The binder covered a patch of the UPF0102 protein Pan189_17250, from Planctomycetota, where one face of a helix met several strand residues, the neighbouring loops and the C-terminal tail. No affinity was ever measured for these designs: the structures and the outcomes were all predictions.

The target sequence was: MLRGLVNRVFGNRGERAAARFLKARGLRIIARQYRSQLGEVDLIADDHGTIAFVEVKARRSWDKGHPAEAVTAAKRRQLTRIAISYLKQRNWLDRPSRFDVISVTWPEGAKRPQIDYYPNAFEPTGIDGMYS

The starting minibinder, of 82 residues, was: MSKKRRKLLESMTIDVIREELKKKVEEMLKHGMISESRKISFLKSIDKAKDKDVYNTYKNYLDNKHNNMKFIIFLQDLEKKL

Most contacts came from the binder's fifth helix. Its Met69 sat among hydrophobic target side chains, Asn68 paired its backbone with target Leu93, and Lys70, Ile72, Ile73 and Gln76 lay along the target's tail. Binder residues 31 to 33 reached target Thr50, Pro96 and Asn120, and binder Arg38 formed a salt bridge with target Glu123. Every change was in the binder, and each mutant was built on and compared with the best design so far, the template.

The first mutant was Met33Gln/Asn64His, at loop positions where the methionine rested on target Pro96 and the asparagine grazed target Tyr131. Predicted binding was essentially unchanged, and the template stayed. Gln33 still lay on the proline, perhaps because it is similar to methionine in length, and His64 only brushed target Tyr131 and Ser132. Binder Met69 lost contact with target Phe53 and Leu87.

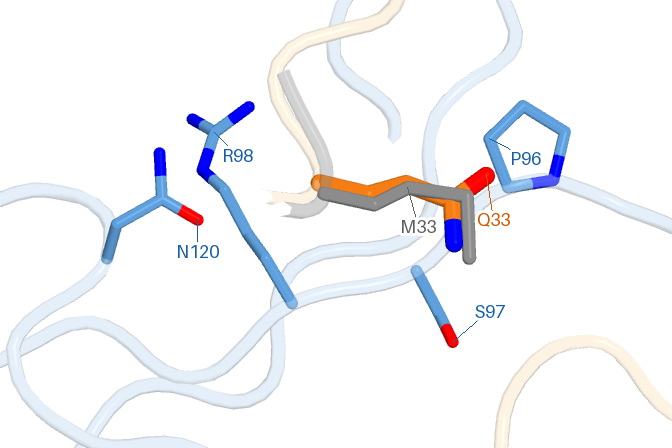
Met33Gln is shown with the old side chain in gray, the new one in orange, and target Pro96, Ser97, Arg98 and Asn120 in blue. Each close-up shows one of several predicted models, with close polar atoms joined by dashes; the text goes by what most predictions agree on, which may be fewer bonds.

Ile34Arg/Met69Arg replaced an isoleucine that skimmed target Asn120 and Glu123, and the methionine lodged among target Phe53, Ala83, Ile84, Leu87, Phe99 and Pro124. This was a far poorer predicted binder and could not be placed reliably on the target. Burying a charge in that hydrophobic pocket was the likeliest cause, although neither change was tested alone.

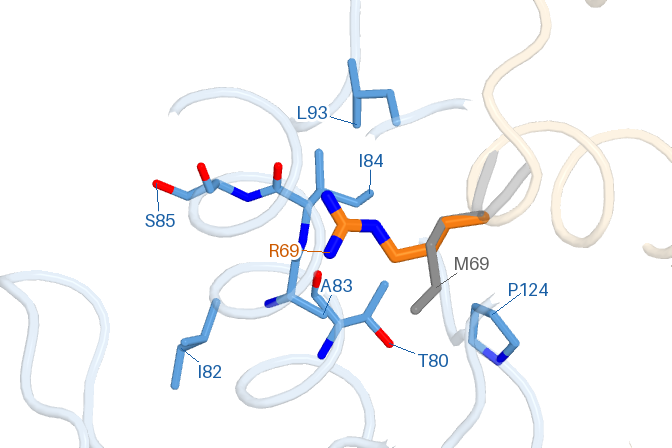
Met69Arg is overlaid on the earlier design's pose, near target Thr80, Ala83, Ile84 and Pro124.

In Met33His/Asn68Phe, the old methionine had touched target Pro96, while the asparagine had leaned on target Asp94 and hydrogen-bonded to the target backbone from Leu93 to Arg95. Predicted affinity decreased sharply, and no dependable binding mode emerged. Losing the asparagine's polar side chain may have mattered, but the histidine could have shared the blame.

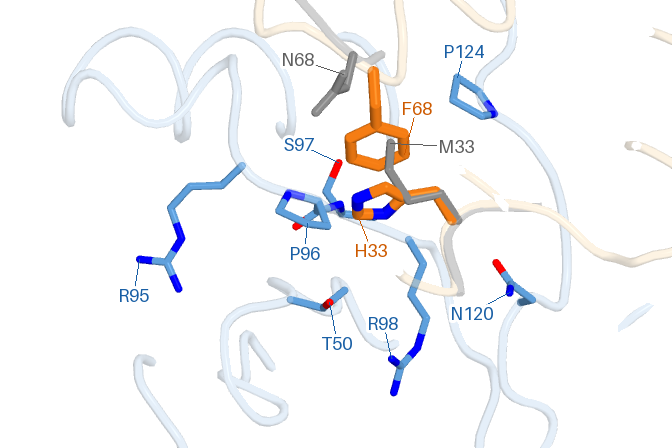
Asn68Phe and Met33His are laid onto the earlier design's pose, beside target Arg95, Pro96, Ser97 and Asn120.

Met33Phe/Ile72Pro altered the same contact with target Pro96, together with an isoleucine lying against target Glu123 and Pro124. Predicted binding was reduced, and the binder's position became uncertain. Proline lacks the amide hydrogen that a helix needs, so it plausibly distorted the main binding helix; the phenylalanine's part was unresolved.

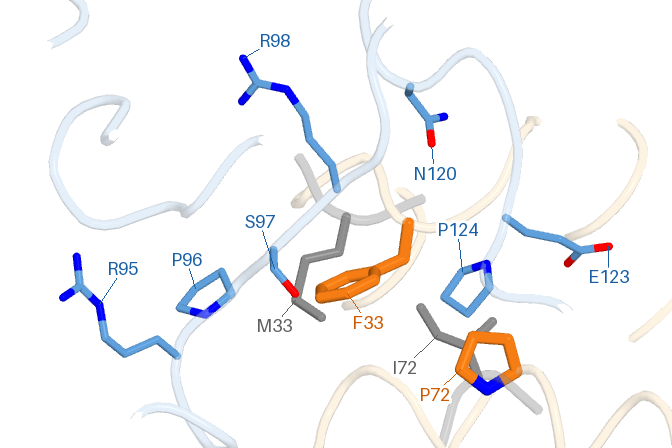
Met33Phe and Ile72Pro appear with target Pro96, Asn120, Glu123 and Pro124.

Asn67Ser/Asn68Trp exchanged the two asparagines at the start of that helix, one touching target Leu93 and the other bonded to the target backbone from Leu93 to Arg95. The modelled interface improved, and this became the template. Both new residues kept their links to target Leu93. Trp68 gave up the hydrogen bond to target Arg95 but spread across Asp94, Arg95 and Pro96 of that loop, while binder Met69 slipped off target Leu87. The broad indole may have covered the loop better, though the gain belonged to the pair.

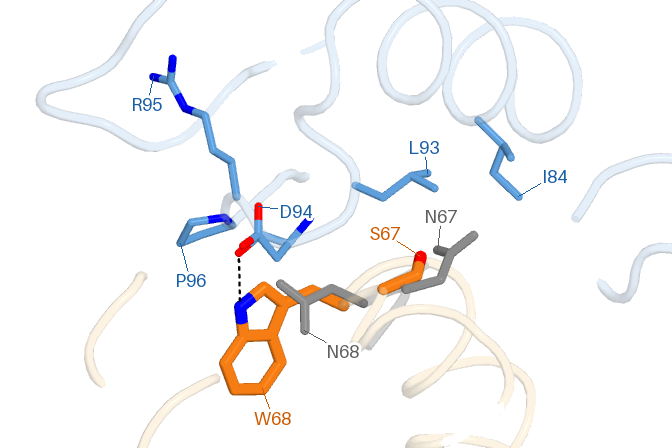
Asn68Trp and Asn67Ser are drawn beside target Leu93, Asp94, Arg95 and Pro96.

Ser35Thr changed a loop residue with no lasting target contact. It was predicted to be neutral and was not kept. The threonine made no stable contact either, so its extra methyl group presumably had nothing to engage.

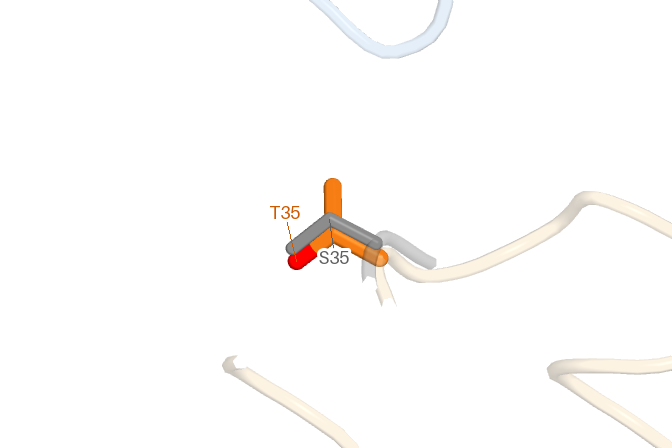
Ser35Thr is shown with no target residue near enough to draw.

Ser67Asn/Trp68Glu replaced the serine on target Leu93 and the tryptophan covering target Asp94 to Pro96. Predicted binding was greatly reduced, with no convincing placement of the binder. Since the starting design had accommodated Asn67, suspicion fell on the glutamate, which removed the aromatic surface and would have brought a negative charge close to target Asp94.

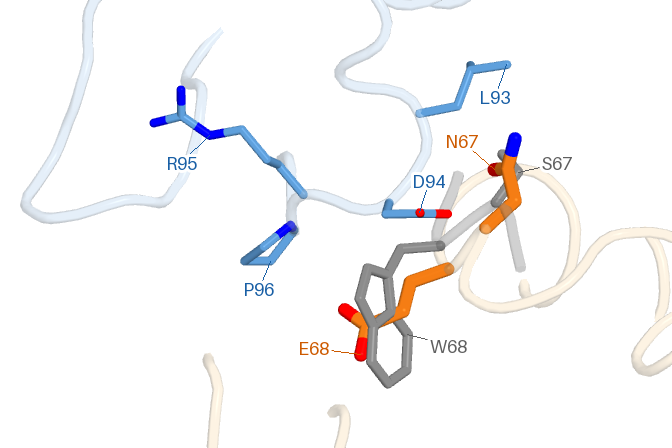
Trp68Glu and Ser67Asn are seen with target Leu93, Asp94, Arg95 and Pro96.

Next came Ser67Ala/Ile73Lys, at the serine touching target Leu93 and an isoleucine resting on target Pro124, Thr125 and Gly126. The pair was predicted to be strongly deleterious, and the complex could not be modelled with confidence. A charged lysine probably suited this stretch of the tail less well than a compact hydrophobe, although loss of the serine hydroxyl could also have contributed.

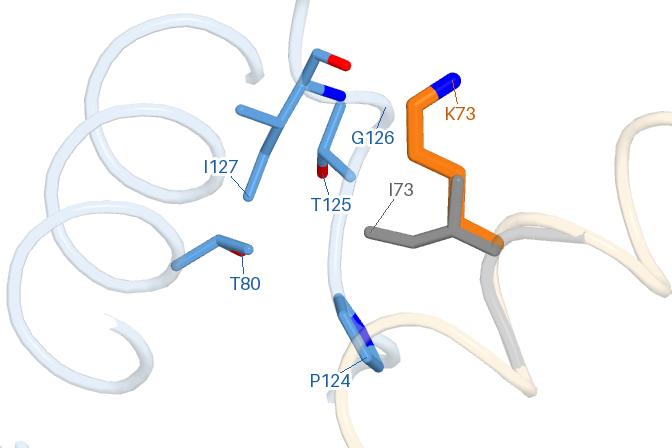
Ile73Lys is superposed on the earlier design's pose, next to target Pro124, Thr125 and Gly126.

Lys70Leu changed a helix residue that, in the template, lay against target Ile84. Predicted affinity increased, and the change was carried forward. Leu70 touched both Ile84 and Tyr131 of the target, and binder Met33 gained a backbone hydrogen bond to target Asn120. A nonpolar side chain seemed the better match between an aliphatic and an aromatic neighbour.

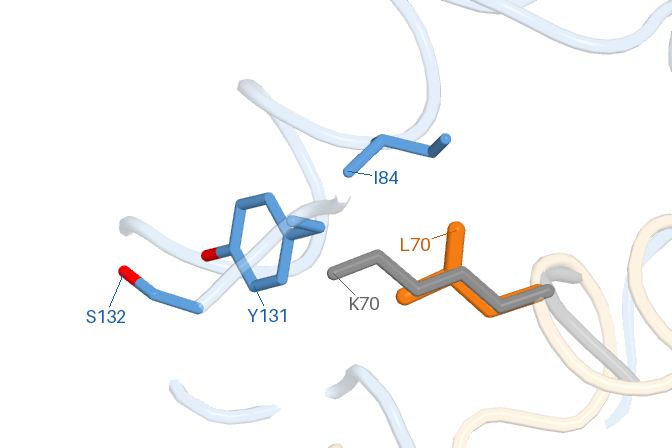
Lys70Leu is shown with target Ile84, Tyr131 and Ser132.

His66Arg involved a loop residue in glancing contact with target Leu93 and Asp94. The mutant was a better predicted binder and took over as template. Arg66 itself remained peripheral, but binder Ser67 gained a hydrogen bond to the backbone of target Leu93. A subtly reseated loop, or attraction to target Asp94, might have accounted for the gain.

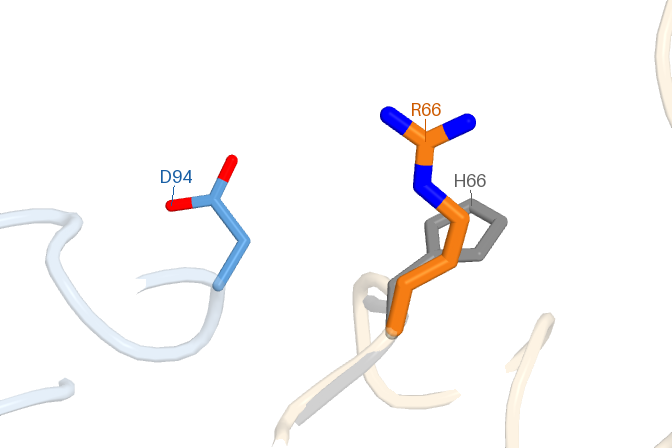
His66Arg appears alongside target Asp94.

Ile72Gly removed the side chain that lay on target Glu123 and Pro124. The modelled interface deteriorated severely. Gly72 made no persistent contact, so the cost probably came from lost packing, perhaps compounded by glycine's tendency to loosen a helix.

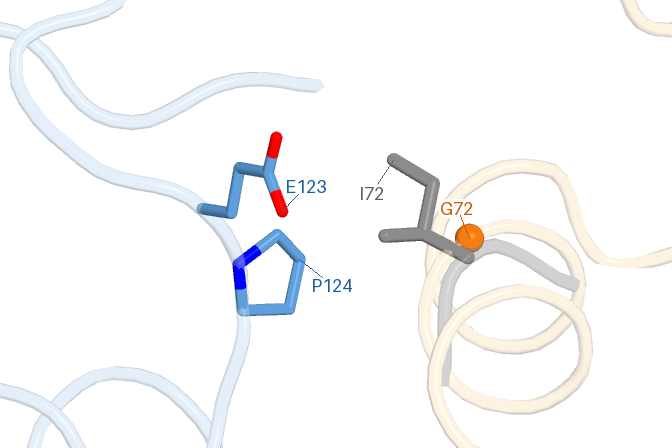
Ile72Gly is drawn with target Glu123 and Pro124.

In Arg66Tyr/Gln76Asn, the arginine had brushed target Leu93 and Asp94, and the glutamine had hydrogen-bonded to target Glu123 and the backbone of target Pro124. Predicted affinity decreased. Tyr66 stayed at the margin, while Asn76 lost both hydrogen bonds, presumably because it was one methylene too short. Removing the arginine's charge may have added to the loss.

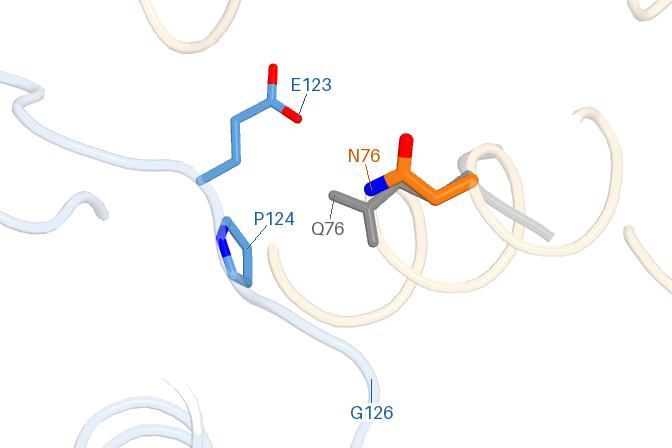
Gln76Asn is seen near target Glu123, Pro124 and Gly126.

Met69Trp changed the residue seated among target Phe53, Ala83, Ile84, Phe99 and Pro124. The result was a much poorer predicted binder. Trp69 kept those neighbours, also reached target Ser97 and Arg98, and hydrogen-bonded to that serine's backbone, so the contacts alone did not explain it. The rigid indole may have been too bulky for a pocket to which methionine could adapt.

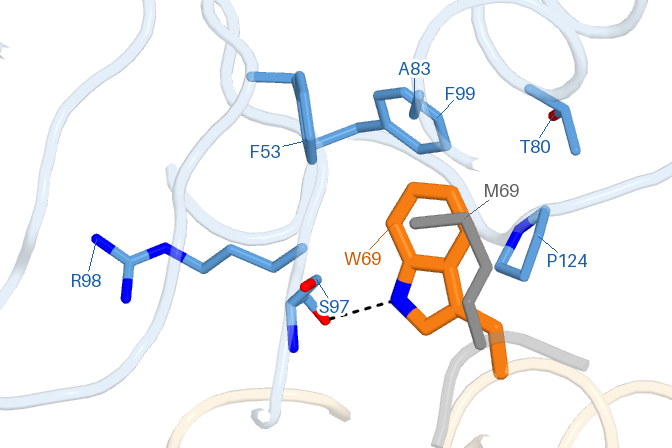
Met69Trp is shown among target Phe53, Ala83, Ser97, Arg98, Phe99 and Pro124.

Val16Glu/Ser35Thr replaced a second-helix valine with no stable target contact and a serine that by then grazed target Asn120. Predicted binding was improved, and both changes entered the template. Neither new residue engaged the target, and binder Met33 lost its hydrogen bond to target Asn120, so the interface offered no explanation. Ser35Thr alone had been neutral earlier, which pointed tentatively to the glutamate.

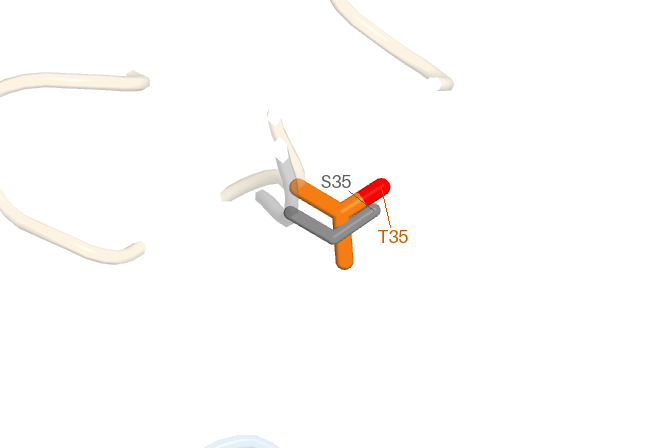
Ser35Thr appears alone, with no target residue within drawing range.

Arg5Asp/Phe71Leu altered positions in the first and fifth helices, neither in sustained contact with the target. The combination was predicted to be beneficial and became the template. The new residues also stayed off the target, and binder Gly32 lost its backbone hydrogen bond to target Asn120. Again the contacts did not account for the gain, and neither change could be singled out.

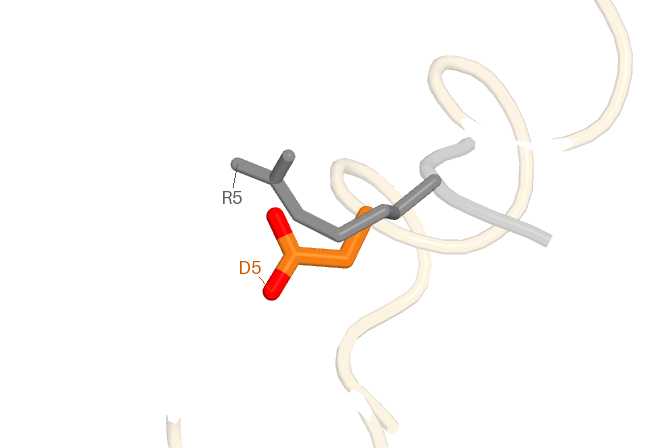
Arg5Asp is drawn without target residues, none being close enough.

Ser45Thr/Ile72Arg changed a third-helix serine that had no regular target partner and the isoleucine resting on target Pro124. Predicted affinity decreased steeply. Arg72 still touched the proline and bonded to the backbone of target Ser97, but binder Met69, Ile73 and Phe74 lost contact with target Phe53, Gly126 and Tyr131, respectively. The long, charged side chain may have unseated the helix, though its effect was not separated from the threonine's.

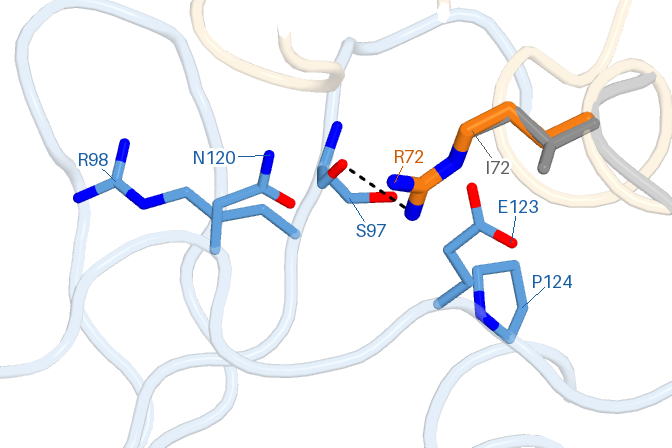
Ile72Arg is shown with target Ser97, Arg98, Asn120, Glu123 and Pro124.

The best design of the series was therefore the template carrying Arg5Asp/Val16Glu/Ser35Thr/His66Arg/Asn67Ser/Asn68Trp/Lys70Leu/Phe71Leu. It was a far better predicted binder than the start, with a confidently modelled interface.

Its sequence was: MSKKDRKLLESMTIDEIREELKKKVEEMLKHGMITESRKISFLKSIDKAKDKDVYNTYKNYLDNKRSWMLLIIFLQDLEKKL

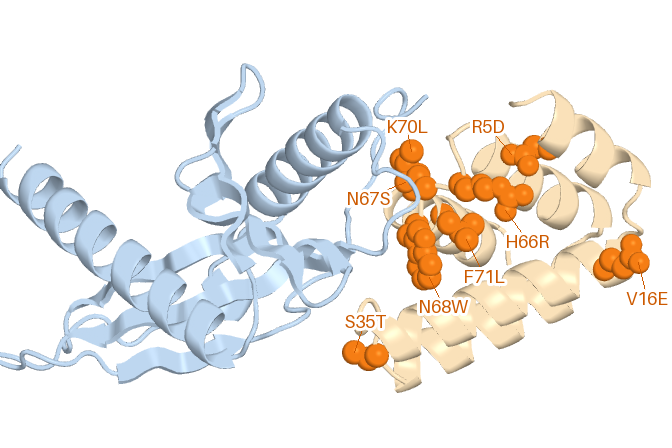
The whole final complex is shown with the target in pale blue, the binder in pale orange, and side chains that differ from the start as orange spheres.

Against this target, the predictions favored a helix with a closely fitted hydrophobic face and polar contacts at its ends. At the centre was a flexible methionine at binder position 69, in the pocket around target Phe53, Ile84 and Phe99. Beside it, binder Leu70 spanned target Ile84 and Tyr131, and isoleucines at 72 and 73 covered target Pro124. At one end, binder Arg66 and the Ser67 and Trp68 pair suited the target loop from Leu93 to Pro96. At the other, binder Gln76 had the reach to bond to target Glu123, which also held its salt bridge with binder Arg38. The predictions disfavored tryptophan at binder position 69 and glycine at 72. Less certainly, since these changes came in pairs, they also argued against positive charges at 69, 72 or 73, glutamate at 68, proline at 72 and a shorter amide at 76.